Designing a nanobody against a Prevotella cyclic nucleotide-binding domain-containing protein

The target, which may be one domain of the full protein: MLQIYNKLLELPLFLGIDRADLAQIVDKTRFGFLKLEPNQTLVEENQKCQLLYFLMSGQMIAQTHSDNRRYSIIEQFHAPNIIQAEHFFGFSQRYTKTFTARTDCSLLSLDKNEVLRLASQHLIFQLNLLGTLATGSQRGSRILWHNEPTTLREQFVRFVVQRCMRPAGEKTINIRMKDLAAELHAPRLNISSLLNSLQADNLLTLSRGRIVIPALEKLIQE

The starting binder, a nanobody (VHH): QLQLVESGGGLVQAGGSLRLSCTASGRTNIMGWFRQGPGKEREFVARILDILGLIYYADSVKGRFTISRDNAKNTLYLQMNSLKSEDTAVYYCAAPGERFRLSLDVFGSWGKGTRVTVSS

The site combines helical residues of the target (I4, K7, V26, D27) with a neighboring loop and strands (F31, F33, M56, S109). Binder L52 and L54 lie against target I4, binder I51 rests on target F33, and the binder loop from R99 to S103 runs along target V26 to F33. Numbering is sequential along each chain and follows no antibody scheme.

The structures and binding outcomes here all come from computation, and nothing is measured. Each trial makes substitutions in the current lead, the best binder so far, and is compared with it.

1. After I51Y, G53A, L54P and L102P, does the binder attach better? Prediction: no, far less well, and the variant cannot be placed reliably. Binder L102 originally nestles among target I4, L8, V26 and F31 and hydrogen-bonds to V26 backbone to backbone. Proline restricts the backbone and has no amide hydrogen, so it may upset this arrangement, though the other substitutions could also contribute.

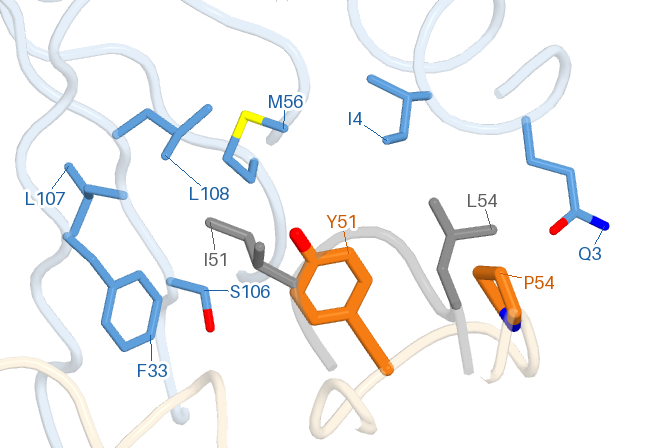
I51Y and L54P overlaid on the lead's pose near target I4, F33 and M56, with old side chains gray, new ones orange and target residues blue. In every panel, a dashed line is a polar contact in that particular model; the text counts only contacts that most of the models share.

2. Assume R27Y, N29E, L54Q and R99S are introduced. Does binding drop? Prediction: yes, sharply, with no dependable pose. In the lead, binder R99 lies on target F31 and hydrogen-bonds to target S109, a reach serine probably cannot match. Binder N29 and L54 also become more polar beside hydrophobic target F33 and I4.

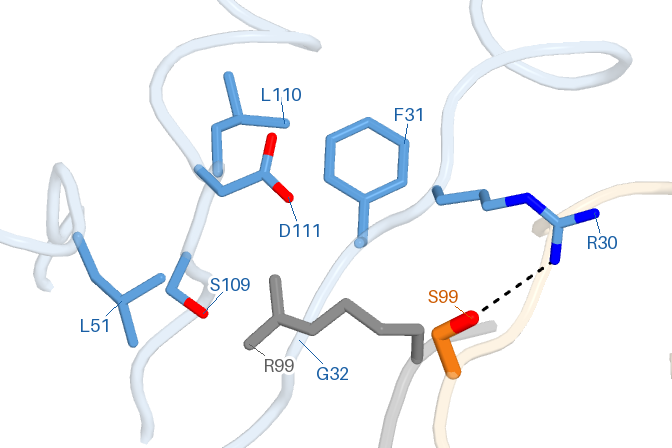
R99S beside target F31, S109 and D111.

3. What is the expected outcome of L54D and R99F? Prediction: probably diminished binding. Aspartate replaces a leucine touching target Q3 and I4, and the phenylalanine ring cannot supply arginine's hydrogen bonds to target S109. The pose is too uncertain to show what either new residue does.

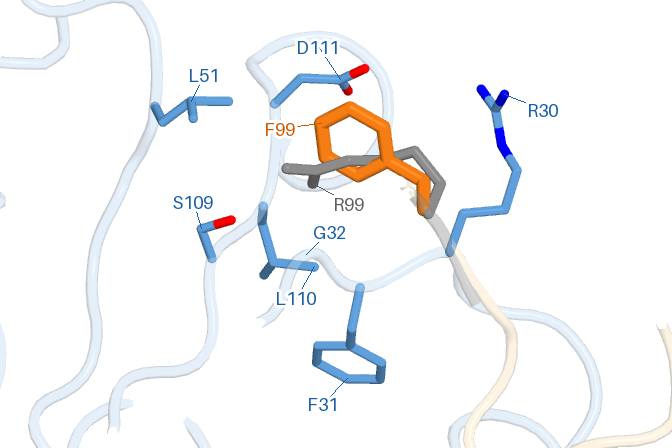
R99F near target F31, G32 and S109.

4. What's the likely effect of N29S, I51V, D105G and V106D? Prediction: likely a gain in binding, and all four carry forward in the new lead. Binder S29 still touches target F33, while the smaller V51 keeps target F33, M56 and L108 but lets go of S106. Binder positions 105 and 106 have no lasting contact before or after, so the contacts leave the gain unexplained.

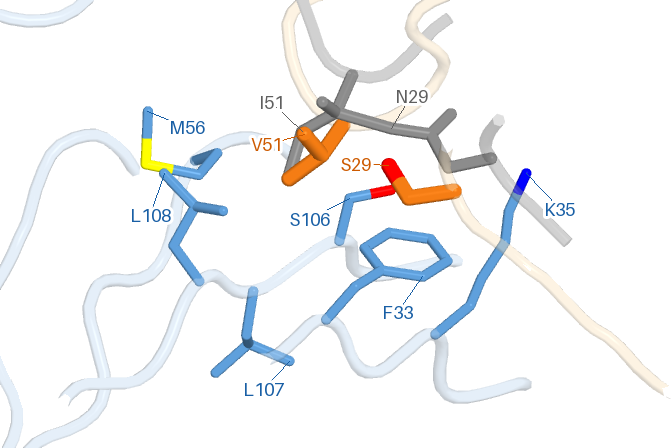
I51V and N29S with target F33, M56 and L108.

5. With L54D and R99F made in this new lead, does the binder attach better? Prediction: no, far less well. Binder L54 touches target Q3, I4 and K7, whereas D54 keeps only Q3. Binder F99 stays on target F31 and G32 and reaches target L51, but the hydrogen bonds to S109 disappear. Binder V51 also slips off target M56 and L108, so the cost may be spread across the interface.

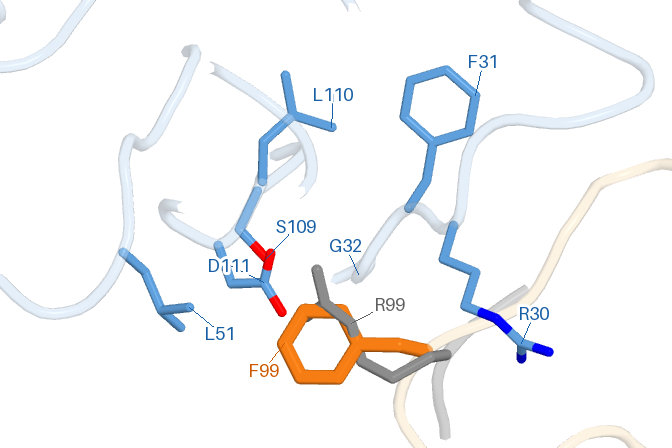
R99F among target F31, G32, L51 and S109.

6. Suppose V51T, L54E, R99F and F107Y go in. Does binding drop? Prediction: yes, it drops. The more polar binder T51 holds target F33 but loses M56 and L108. Binder E54 trades leucine's packing for a hydrogen bond to the target M1 backbone, F99 lacks the hydrogen bonds to target S109, and binder position 107 still has no steady contact. The losses presumably outweigh the new interactions.

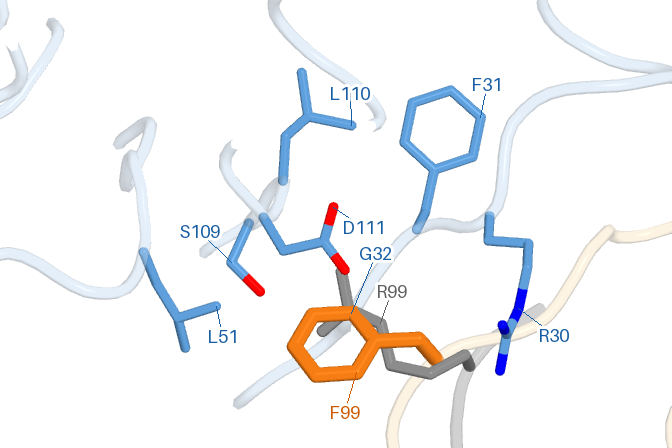
R99F with target R30, F31, L51 and S109.

7. What outcome is expected from G53D and R99F? Prediction: probably weaker binding. Binder D53 only grazes target Q3, which seems little compensation for losing the hydrogen bonds from binder R99 to target S109. Binder V51 again leaves target M56 and L108, and neither substitution can be singled out.

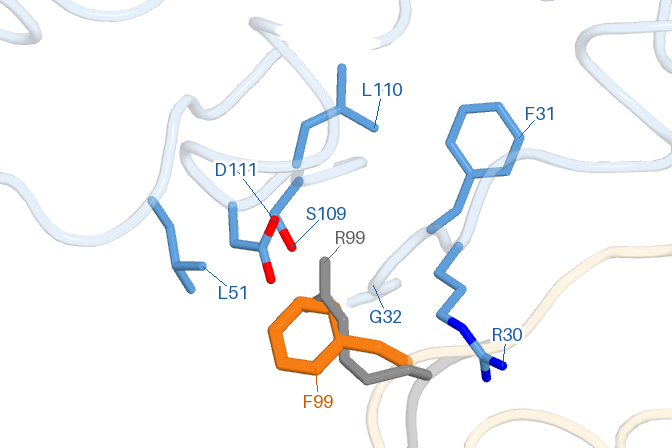
R99F next to target F31, G32 and L51.

8. What's the likely effect of E98F and R101D? Prediction: likely a large loss in binding, without a trustworthy pose. Binder E98 only brushes the target, but R101 lies along target D27 and K28, near the like charge of target R30. Aspartate might ease that repulsion, yet it is much shorter and could be repelled by target D27 instead.

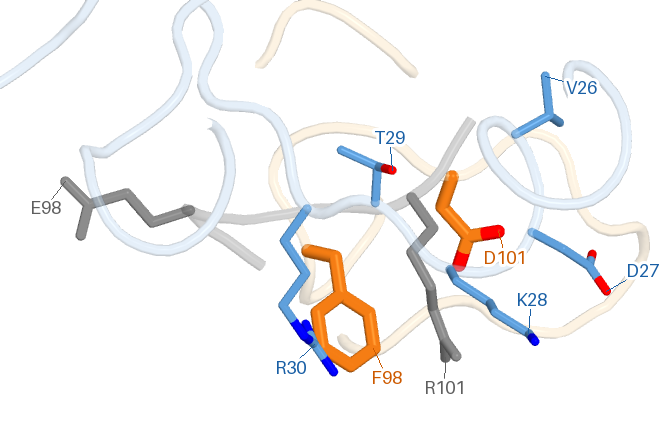
R101D and E98F overlaid on the lead's pose near target D27, K28 and R30.

9. Do T28I, R47H, F100W and L102Y make the binder attach better? Prediction: no, far less well, and no clear pose emerges. Binder T28 and R47 hardly reach the target, whereas F100 and L102 both fit against target F31 and make backbone hydrogen bonds. Larger rings may crowd this region and pull the backbones apart.

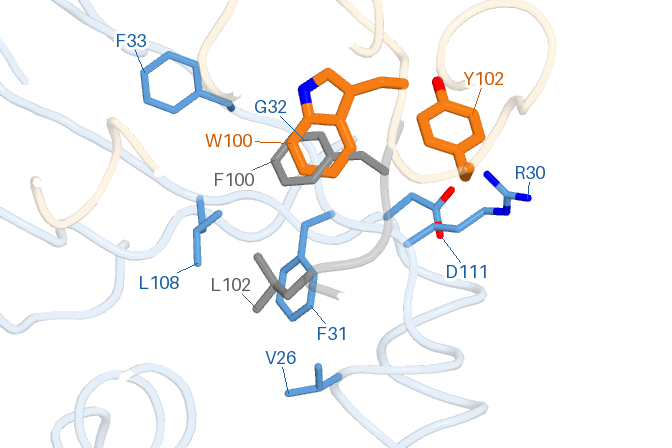
F100W and L102Y overlaid on the lead's pose near target V26, F31 and F33.

10. Assume L54Y, Y56L, F100D and R101M are introduced. Does binding drop? Prediction: yes, steeply, leaving the placement uncertain. F100D puts a charge where a ring covers target F31, G32, F33 and L108, which is plausibly costly. The other substitutions alter residues touching target I4, D27 and K28, so the blame may be shared.

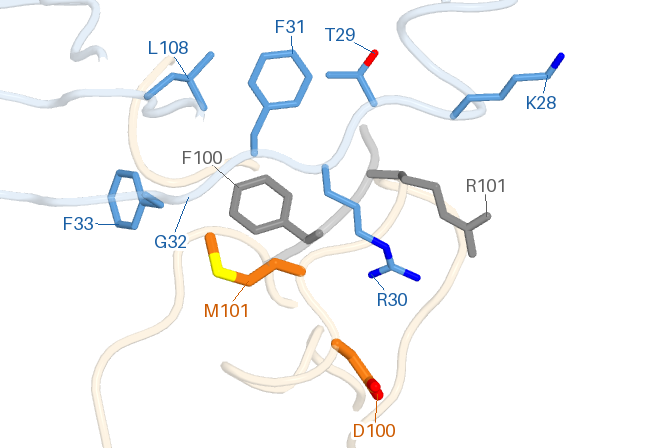
R101M and F100D overlaid on the lead's pose near target K28, F31 and F33.

11. What is the expected outcome of I30L and L54D? Prediction: probably improved binding, and both join the current lead. Binder D54 exchanges leucine's packing for hydrogen bonds to the backbone of target M1 and I4. Aspartate suits the exposed amide groups at the start of a helix, which may help here. However, it does not make these bonds in trial 5, and binder L30, though without a steady contact, may influence how the loops sit.

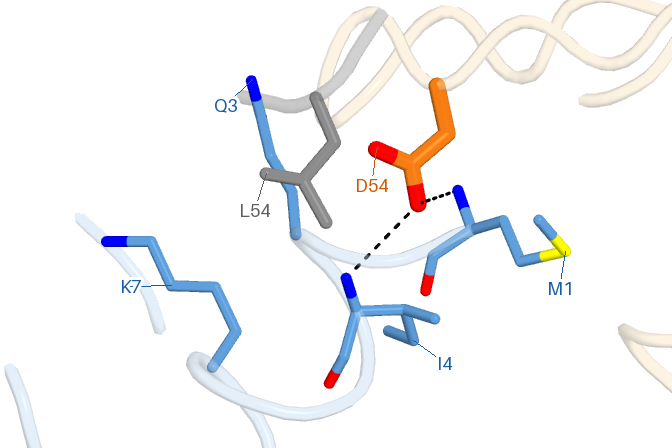
L54D beside target M1, Q3, I4 and K7.

12. What's the likely effect of L52E, D54S, R99D and L102Y? Prediction: likely a large loss in binding, with no reliable pose. Binder R99 now forms a salt bridge with target D111, which aspartate would tend to repel. L52E brings a charge next to target I4, D54S removes the carboxylate near the helix start, and L102Y adds bulk beside target F31. Any of these could contribute.

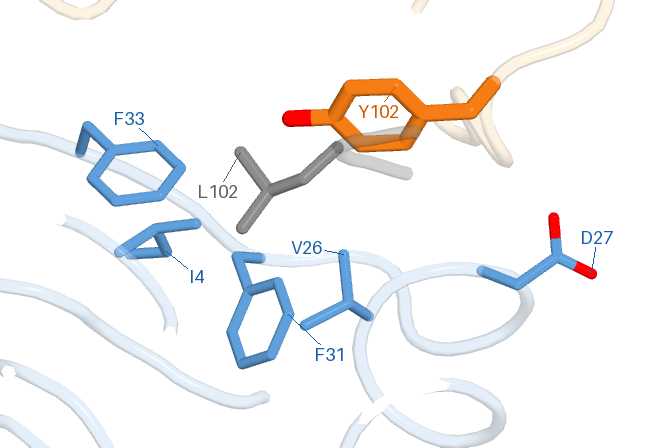
L102Y overlaid on the lead's pose among target I4, V26, F31 and F33.

13. After R99F, F100Y, L104S and G108D, does the binder attach better? Prediction: no, about as before, so the lead stays. Binder F99 gives up the polar links to target S109 and D111 while resting on target F31, G32 and L51. Binder Y100 preserves phenylalanine's contacts, and positions 104 and 108 have no steady ones. R99F is evidently tolerable in this combination, although the contacts don't show why.

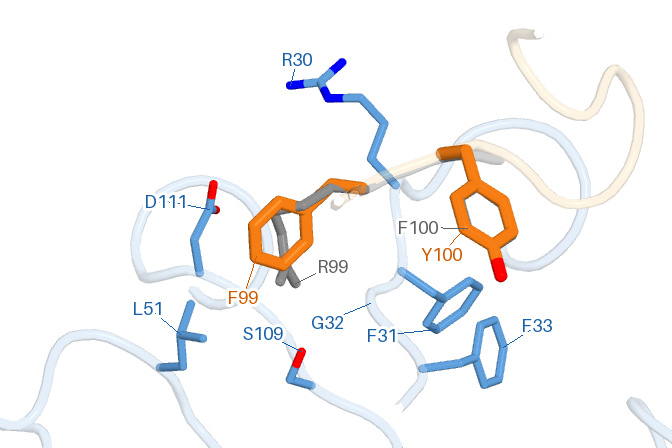
R99F and F100Y with target F31, F33, S109 and D111.

14. Suppose L52Y and S103G go in. Does binding drop? Prediction: yes, greatly, and the variant finds no convincing pose. Tyrosine may be too bulky where binder L52 meets target I4 and K7. Glycine removes a side chain next to target D27 and may loosen the binder loop.

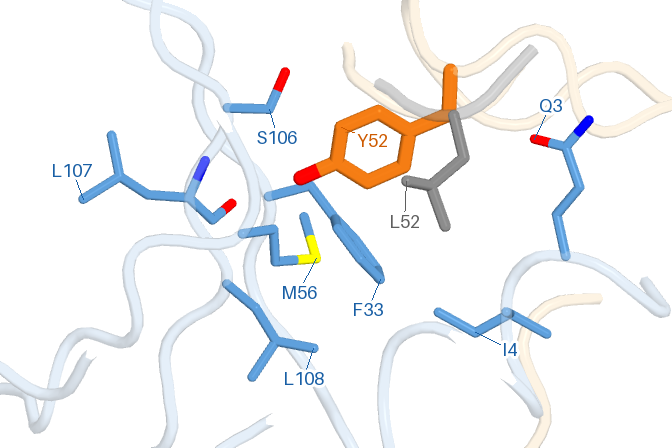
L52Y overlaid on the lead's pose near target Q3, I4 and F33.

15. What outcome is expected from S29N, D54L, L104E and G105D? Prediction: probably much weaker binding. All but L104E restore starting residues. Binder L54 packs against target Q3 and I4 again but loses the hydrogen bonds to M1 and I4, while binder N29 keeps the bond to target F33. Binder positions 104 and 105 make no steady contact, yet nearby L102 loses its backbone bond to target V26 and S103 leaves target D27, suggesting a shift in the loop.

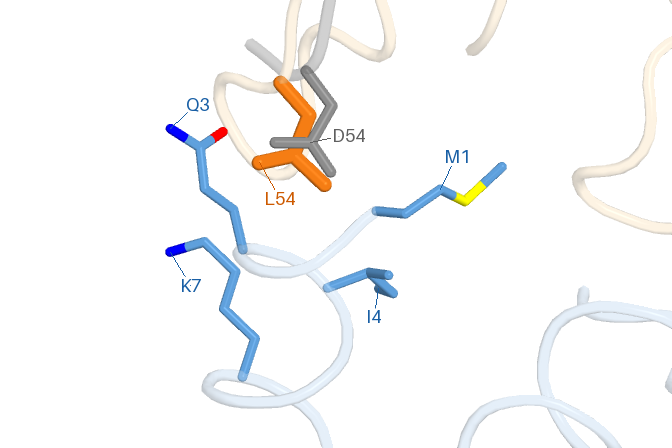
D54L beside target M1, Q3 and I4.

16. What's the likely effect of L52F, D54T, E98K and F100A? Prediction: likely a large loss in binding, with the placement unresolved. Alanine removes the binder ring lying on target F33, threonine may not reproduce the bonds to target M1 and I4, and binder F52 adds bulk near target K7. E98K reverses a charge at the fringe. Their effects cannot be separated.

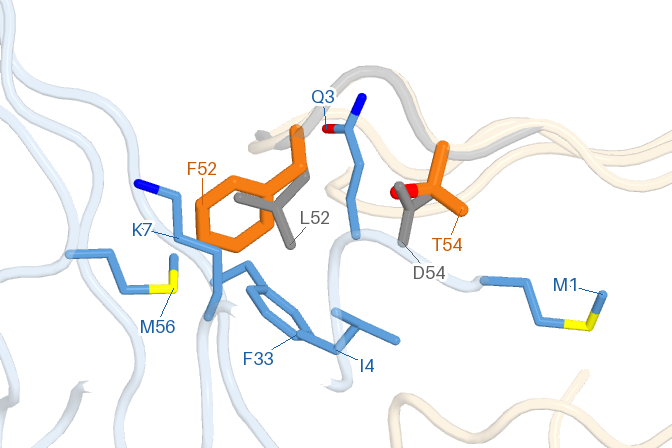
L52F and D54T overlaid on the lead's pose near target M1, I4 and K7.

The best design overall comes from trial 11 and carries N29S, I30L, I51V, L54D, D105G and V106D. It is predicted to bind far better than the start, with moderate confidence in the modelled interface.

Its sequence: QLQLVESGGGLVQAGGSLRLSCTASGRTSLMGWFRQGPGKEREFVARILDVLGDIYYADSVKGRFTISRDNAKNTLYLQMNSLKSEDTAVYYCAAPGERFRLSLGDFGSWGKGTRVTVSS

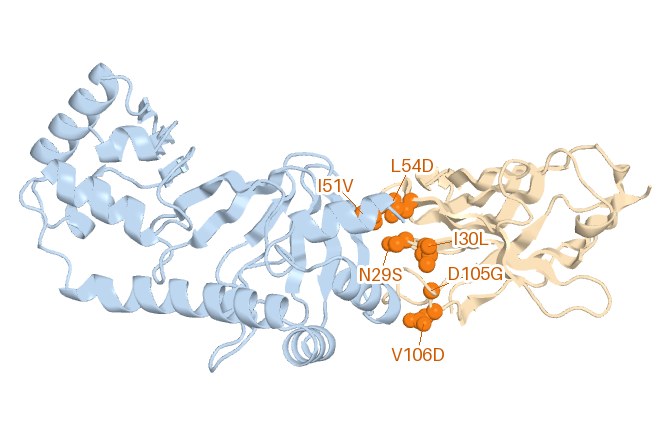
The final complex, with the target pale blue, the binder pale orange and side chains that differ from the start as orange spheres.

So what does this target want? The predictions favor a hydrophobic center of well-fitted side chains. Binder L102 sits among target I4, V26, F31 and F33, and an aromatic residue at binder position 100 covers target F33, with tyrosine apparently acceptable. Both positions also pair with the target backbone in the final design. Modest aliphatic side chains, binder V51 and L52, extend the packing to target M56 and K7.

Around that center, the predictions favor polar partners: a small binder S29 at the target F33 backbone, binder D54 at the start of the target's first helix, and binder R99 reaching target S109 and D111, although one combination tolerates phenylalanine there. Binder R101 lays its long side chain along target D27 to R30, and binder D106 forms a salt bridge with target R30 in the final model.

The predictions disfavor designs with proline or tyrosine at binder position 102, aromatic or acidic residues at 52, serine or aspartate at 99, aspartate or methionine at 101, and alanine, aspartate or tryptophan at 100. Every trial combines substitutions, so each of these preferences remains an inference.